Scientist: How does a binder hold a patch of hydrophobic side chains bordered by charges and exposed backbone? That is the problem for this 94-residue minibinder against an antitoxin Xre/MbcA/ParS-like toxin-binding domain-containing protein from Xanthomonadaceae.

Target: MTPQALERRVLALAAGIVADPEKIDAWYRSDPIAVLGGRTAQTLVAAGAGHEVVGFLLDVLRLERTS

Starting binder: QEYEMLDERLLREMFRILIRIMASDAEGEEEEEEESEEEERARLERKIRRALRVVRRIARRRGIEVDEEQLRRYFSNFFWFLIHRLERRRRRAQ

The two are predicted to dock like this:
């Protein structure tokens, strides 16, 4: 999967959780994820590790009470 | 007091444990159909607090002393998403 396709998937998953696109963009570019080595989602995607961000977001979705 | 033990592998393991505990709590919890936003937030906070206590106990068994505030910082990105999920539900319900 290309980095651009992973970026789109990460942003789409985040949009299913967070309603505000400005918050998603700020998170994607600027918010370090400690459990993924303290790197931002953008950095992880660019480094070829975007699947780790996808897995992180799927963990959030799994805790949803109802599908 | 040691907040800098933070091997990424250890953090990932503690994170997996957190998720397992919180998923288990969700299975055993009653449906709460007509909660206010404040009640939903309080319930989520109780789940987080319980899960962090278990994670702290496990870390202590490994000789690692962390407090709740440190753990909340390490898992803050994850909790941020859980809180925003509540906001998303509110907006859709309107």
């Amino acid at each position: 999967m290309t980095p651009q396709a992973l970026e789109r998937r990460v942003l789409a998953l985040a949009a299913g959780i967070v309603a505000d696109p400005e918050k998603i963009d700020a998170w994607y570019r600027s918010d370090p994820i400690a459990v993924l080595g303290g790197r931002t989602a953008q950095t992880l995607v660019a480094a070829g590790a975007g699947h780790e961000v996808v897995g992180f977001l799927l963990d959030v979705l799994r805790l949803e009470r109802t599908s | 007091q040691e907040y800098e033990m933070l091997d990424e592998r250890l953090l990932r393991e503690m994170f997996r444990i957190l998720i397992r505990i919180m998923a288990s709590d969700a299975e055993g919890e009653e449906e709460e159909e007509e909660e206010s936003e404040e009640e939903e937030r309080a319930r989520l906070e109780r789940k987080i607090r319980r899960a962090l206590r278990v994670v702290r106990r496990i870390a202590r068994r490994r000789g690692i002393e962390v407090d709740e505030e440190q753990l909340r910082r390490y898992f803050s990105n994850f909790f941020w998403f859980l809180i925003h999920r509540l906001e998303r539900r509110r907006r859709r319900a309107q």

Colleague: The structures, and the effects judged at their interfaces, are all computed rather than measured. Residues are the binder's unless I say "target". The template is the best design so far, initially this one.

Scientist: Is R12N+A23M+F78E+R85Y predicted to retain less affinity than the template?

Colleague: Yes, far less, with no reliable pose. In the template, R12 on helix 1 pairs with target E52, while A23 grazes target L63. On helix 3, F78 covers target F56, D59, V60 and L63, and R85 hydrogen-bonds to target backbone. Putting a carboxylate in F78's mostly greasy spot looks costly, but any replacement could contribute.

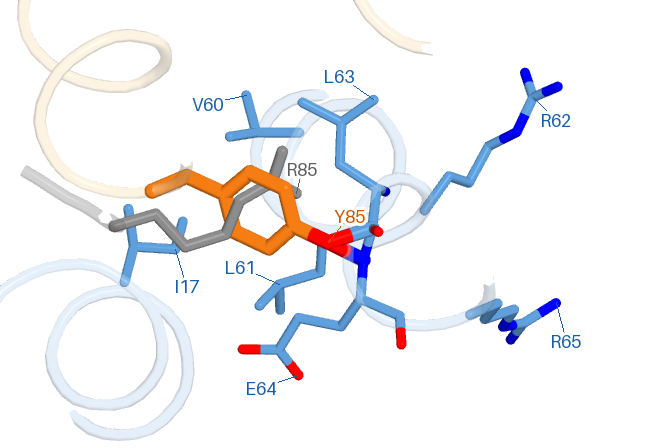
R85Y near target I17, V60, L63 and E64, with the old side chain gray, the new orange and target residues blue. Throughout, dashed lines are the polar contacts of just the one model drawn; the text counts only contacts that most of the models share.

Scientist: Tell me whether F81L+H84E affects binding.

Colleague: It seems to: predicted binding improves, and this becomes the template. Both sit on helix 3. Leucine keeps target I17, W27, F56 and V60 but gives up target A14, V18 and L57. E84 stays against target V18 and turns histidine's contact with target K23 into a salt bridge. The charge pair or an easier fit could explain the gain.

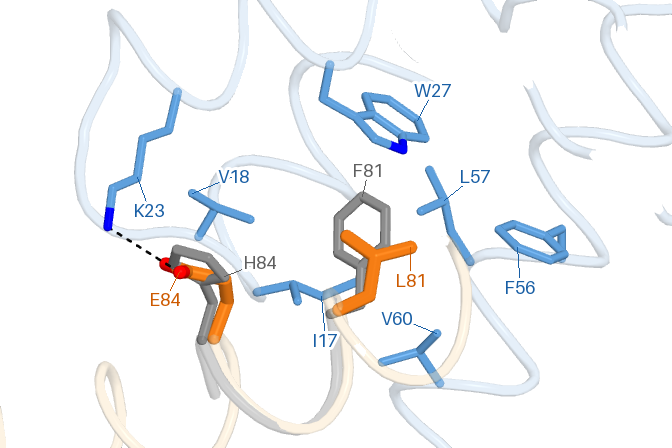
F81L+H84E with target I17, V18, K23, W27 and F56.

Scientist: What's the likely effect of E8Q+E27R+V54I+Y74E?

Colleague: A large predicted loss, leaving no trustworthy pose. E8 on helix 1 rests on target G37, and Y74 on helix 3 brushes target A34 and V35. Loop residue E27 and V54 on helix 2 have no steady target contact. Such sparse contacts don't explain it.

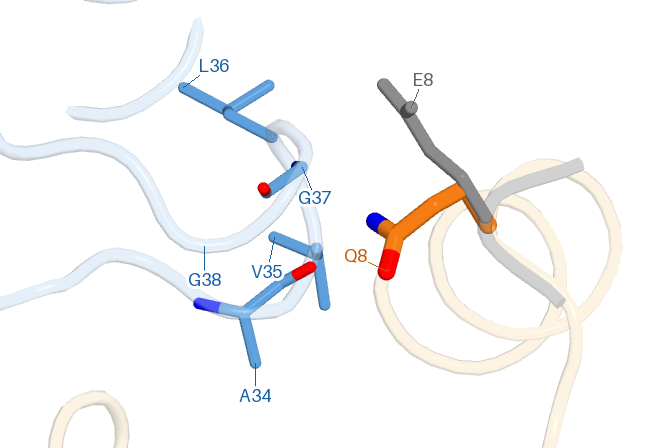
E8Q near target A34, V35 and G37, with the variant laid onto the earlier pose.

Scientist: Does F15H+R88K retain less affinity?

Colleague: No, about the same is predicted, so the template stays. On helix 1, histidine lies against target V35 and F56 as phenylalanine does, suggesting either ring serves. On helix 3, lysine keeps arginine's hydrogen bond to the backbone of target A15, though it loses target V18.

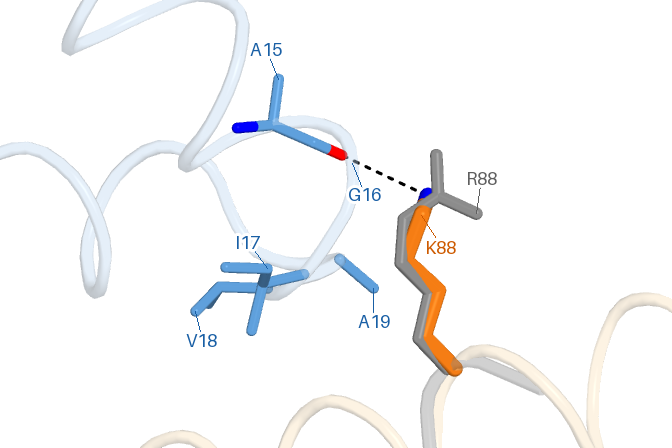
R88K beside target A15 through A19.

Scientist: Does F15S+L44R+F78Q+R85Y affect binding?

Colleague: It seems to: modelled binding weakens greatly, and no dependable pose emerges. Two rings that cover target F56 become polar, and tyrosine cannot reproduce R85's salt bridge with target E64. L44 on helix 2 has no steady target contact, though arginine there might disturb the fold.

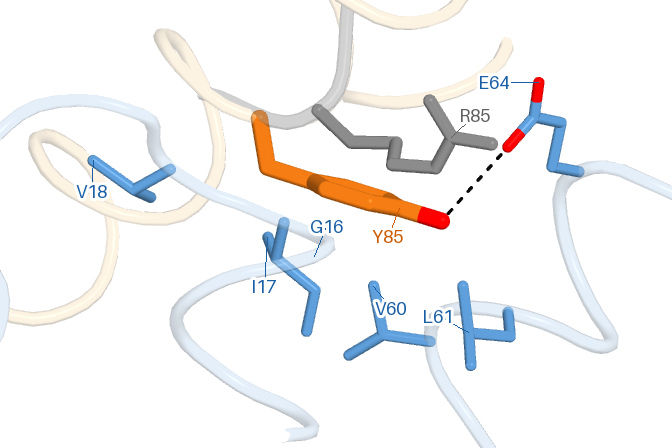
R85Y near target I17, L61 and E64.

Scientist: What should we expect from E8Q+F15G+K47I+R88K?

Colleague: A large computed loss, without a credible pose. R88K appears earlier without evident harm, and K47 on helix 2 only grazes target R65. I suspect F15G, since glycine removes the ring against target V35 and F56 and tends to destabilize helices, but it isn't isolated.

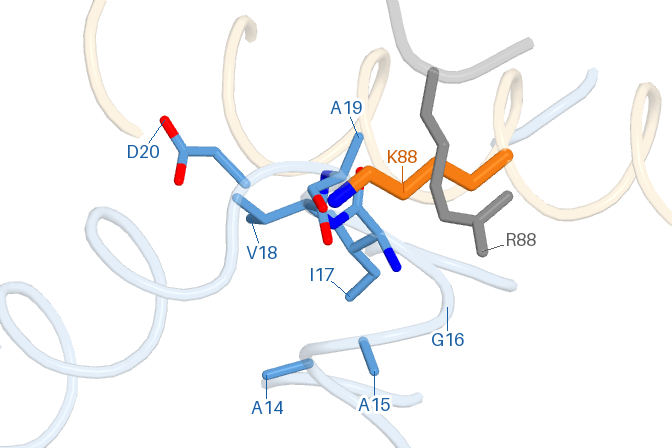
R88K near target A15 through A19, with the variant laid onto the earlier pose.

Scientist: Does E8Q+M22L+A26K+R88L hold less affinity than the template?

Colleague: No, it is predicted to hold more, and becomes the template. Where E8 rests on target G37, Q8 hydrogen-bonds to the backbone of target A34 and V35; an amide can donate where a carboxylate cannot. L22 on helix 1 keeps methionine's contact with target L63. L88 loses the bond to target A15 but still covers target G16, I17 and A19. In the loop, K26 brushes target T66, and E29 now rests on it. No single replacement can take the credit.

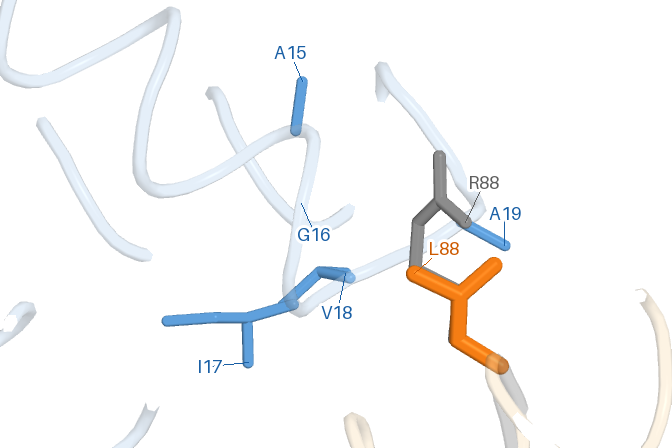
R88L beside target G16, I17 and A19.

Scientist: Tell me whether E29R+E32M+L81Y+L88I changes binding.

Colleague: Predicted binding drops steeply, with no reliable pose. Tyrosine brings a hydroxyl into L81's hydrophobic pocket, which may be the trouble. The variant also reverses the charge beside target T66 and adds branching at 88. Loop residue E32 has no steady partner.

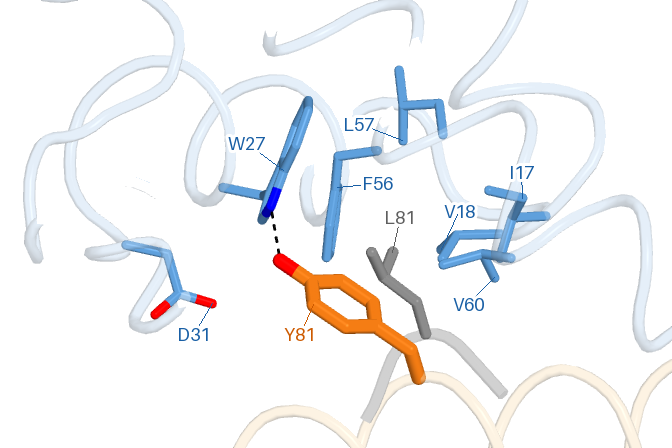
L81Y among target I17, W27, F56 and V60.

Scientist: What's the likely effect of E27R+N77S?

Colleague: No real predicted change, so the template stands. N77 on helix 3 hydrogen-bonds to target W27 and the backbone of target D31 and P32. Serine still bonds to target W27 and D31 and touches target F56, which may suffice. R27 makes no steady contact.

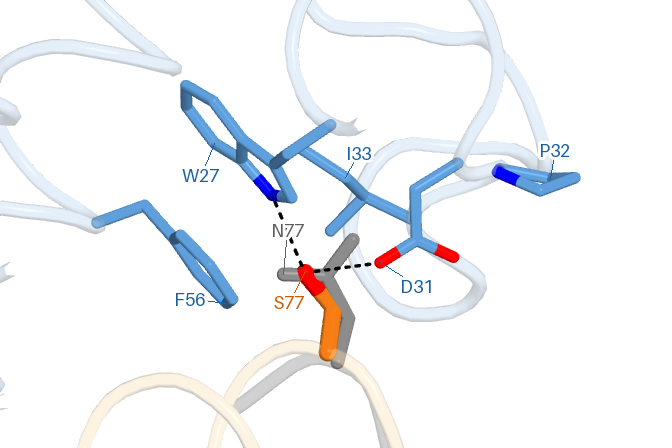
N77S with target W27, D31, P32 and F56.

Scientist: Does D25G+R85H retain less affinity?

Colleague: Yes, far less is predicted. Histidine keeps arginine's contacts with target I17, L61 and E64, but loses the salt bridge to target E64 and the bond to the backbone of target L63. Loop position 25 has no steady contact either way, though glycine could loosen the loop, and E29 leaves target T66.

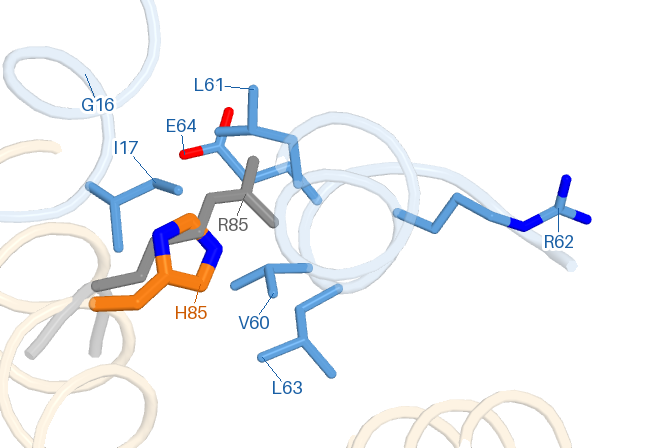
R85H near target I17, L61, L63 and E64.

Scientist: Does W80F+R85H affect binding?

Colleague: It doesn't appear to in the predictions, and the template stays. On helix 3, F80 keeps target W27 but loses tryptophan's reach to target V18 and K23. H85 forfeits the same bonds as before, so those alone can't explain the previous drop. Perhaps D25G matters there, or W80F compensates here.

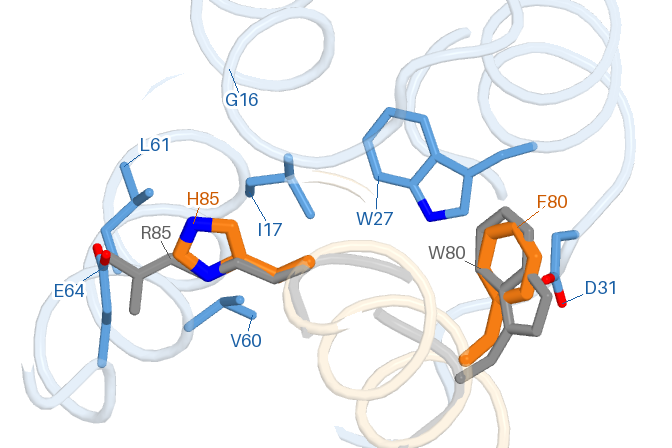
W80F+R85H with target I17, W27, L61 and E64.

Scientist: What would E32Q+N77Y+W80K+L81V do?

Colleague: A large loss is expected, and the pose is unresolved. Apart from the loop replacement, all alter residues touching target W27. Tyrosine may crowd N77's spot, lysine removes a ring, and valine shortens the reach into the pocket.

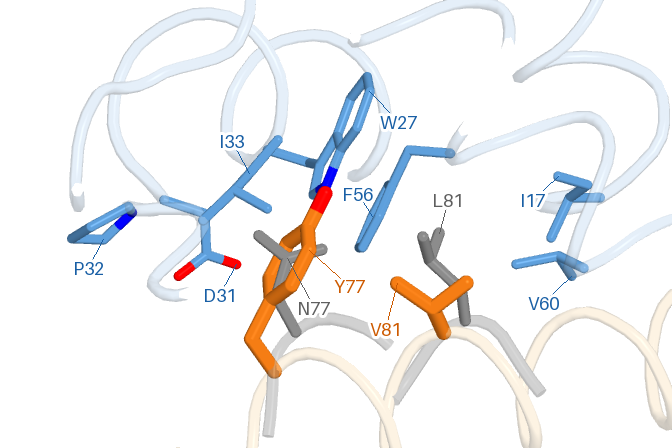
N77Y+L81V near target W27, D31 and F56, with the variant laid onto the earlier pose.

Scientist: Is affinity lower with E32P+Y74L?

Colleague: No, it is computed to be about the same, so neither carries forward. Position 32 still has no steady contact, and leucine skims target A34 and V35 as tyrosine does. Both seem peripheral.

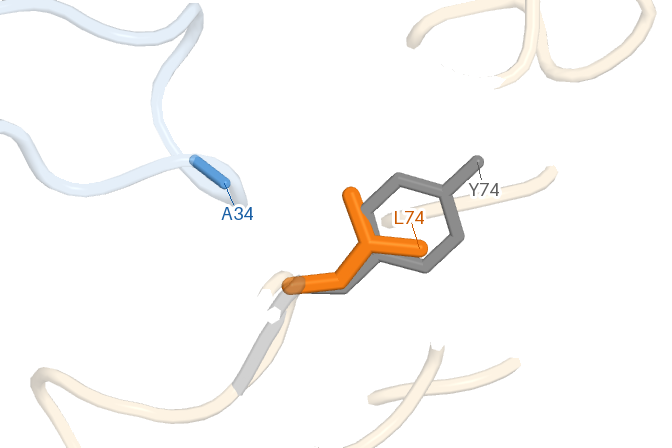
Y74L beside target A34.

Scientist: Tell me whether I19L+N77T affects binding.

Colleague: It seems to: predicted binding weakens greatly. On helix 1, residue 19 moves from target D59 to target L63. T77 bonds only to target D31, and both it and L81 lose target W27. Since serine is tolerated, threonine's branch may fit badly, though I19L could contribute.

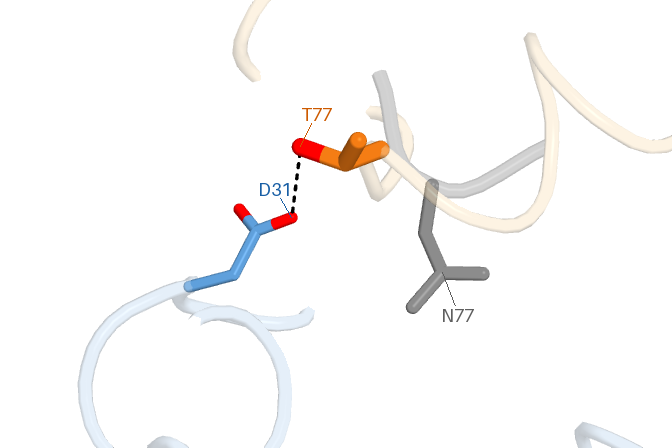
N77T beside target D31, with the old binder laid onto the new pose.

Scientist: What's the likely effect of F15Q+E32D+F75Y+N77L?

Colleague: A large modelled loss. Q15 keeps target V35 but loses target F56, and on helix 3, Y75 loses phenylalanine's contact with target V35. L77 touches target D31, but its side chain cannot hydrogen-bond. D32 has no steady partner. L11 and R12 also leave target A34 and V35, suggesting this whole edge slips.

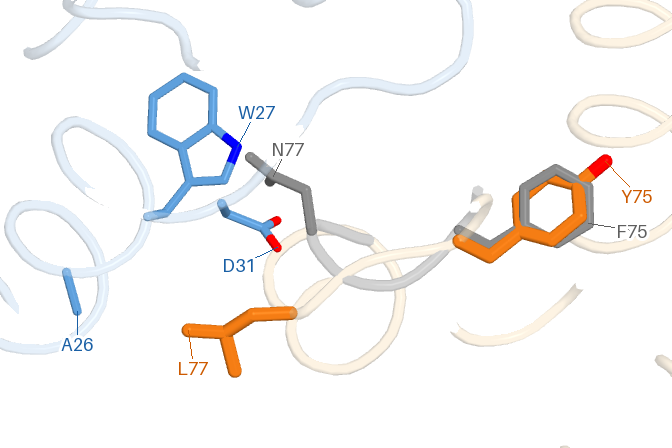
F75Y+N77L near target W27 and D31, with the old binder laid onto the new pose.

Scientist: Does F78E+L81V retain less affinity?

Colleague: Yes, far less by prediction, with no dependable pose. Both template residues cover target F56 and V60. Glutamate would put charge on that surface, next to acidic target D59, and valine would fill less space. Either could be responsible.

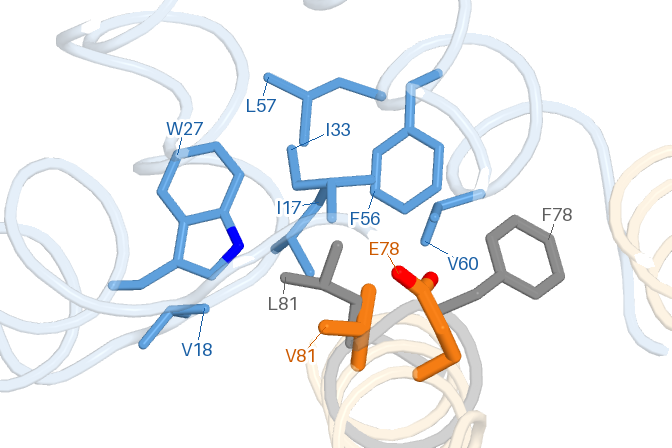
F78E+L81V near target I17, W27, F56 and V60, with the variant laid onto the earlier pose.

Scientist: Does F15L+N77W affect binding?

Colleague: It seems to: predicted binding falls sharply. L15 keeps target V35 and F56. W77 lies against target I33, V35 and F56, but makes none of asparagine's hydrogen bonds. F78 loses target F56 and D59, and L81 loses target W27, so the bulky ring may displace its neighbours.

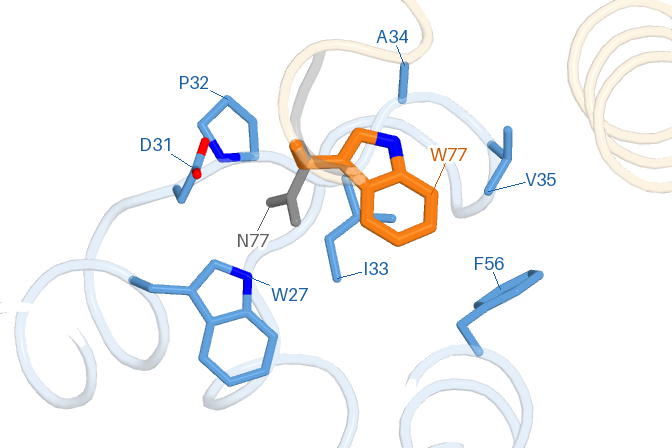
N77W among target W27, I33, V35 and F56.

Scientist: Which design comes out best?

Colleague: The one carrying F81L+H84E and E8Q+M22L+A26K+R88L. It is predicted to bind better than the start, with a confidently modelled interface.

Final binder: QEYEMLDQRLLREMFRILIRILASDKEGEEEEEEESEEEERARLERKIRRALRVVRRIARRRGIEVDEEQLRRYFSNFFWLLIERLELRRRRAQ

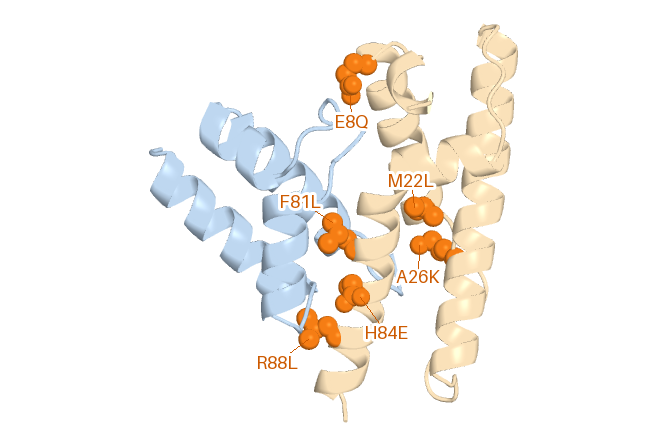
The final complex, with the target pale blue, the binder pale orange and side chains that differ from the start as orange spheres.

Scientist: So what does this target want?

Colleague: The predictions favor a hydrophobic centre on helix 3, with phenylalanine at 78 and leucine at 81 covering target F56 and V60. Beside it, they favor asparagine or serine at 77, bonding to target W27 and D31, and aromatic rings at 15 and 80. Around the rim, the best design has Q8 on exposed backbone, L22 and L88 on nonpolar surface, and R12, R16, E84 and R85 paired with target E52, D59, K23 and E64 respectively, though the last pair can be spared.

They disfavor polar residues at 78, valine or tyrosine at 81, bulky or branched residues at 77, and glycine, serine or glutamine at 15. Each warning comes from combined replacements, so it remains an inference.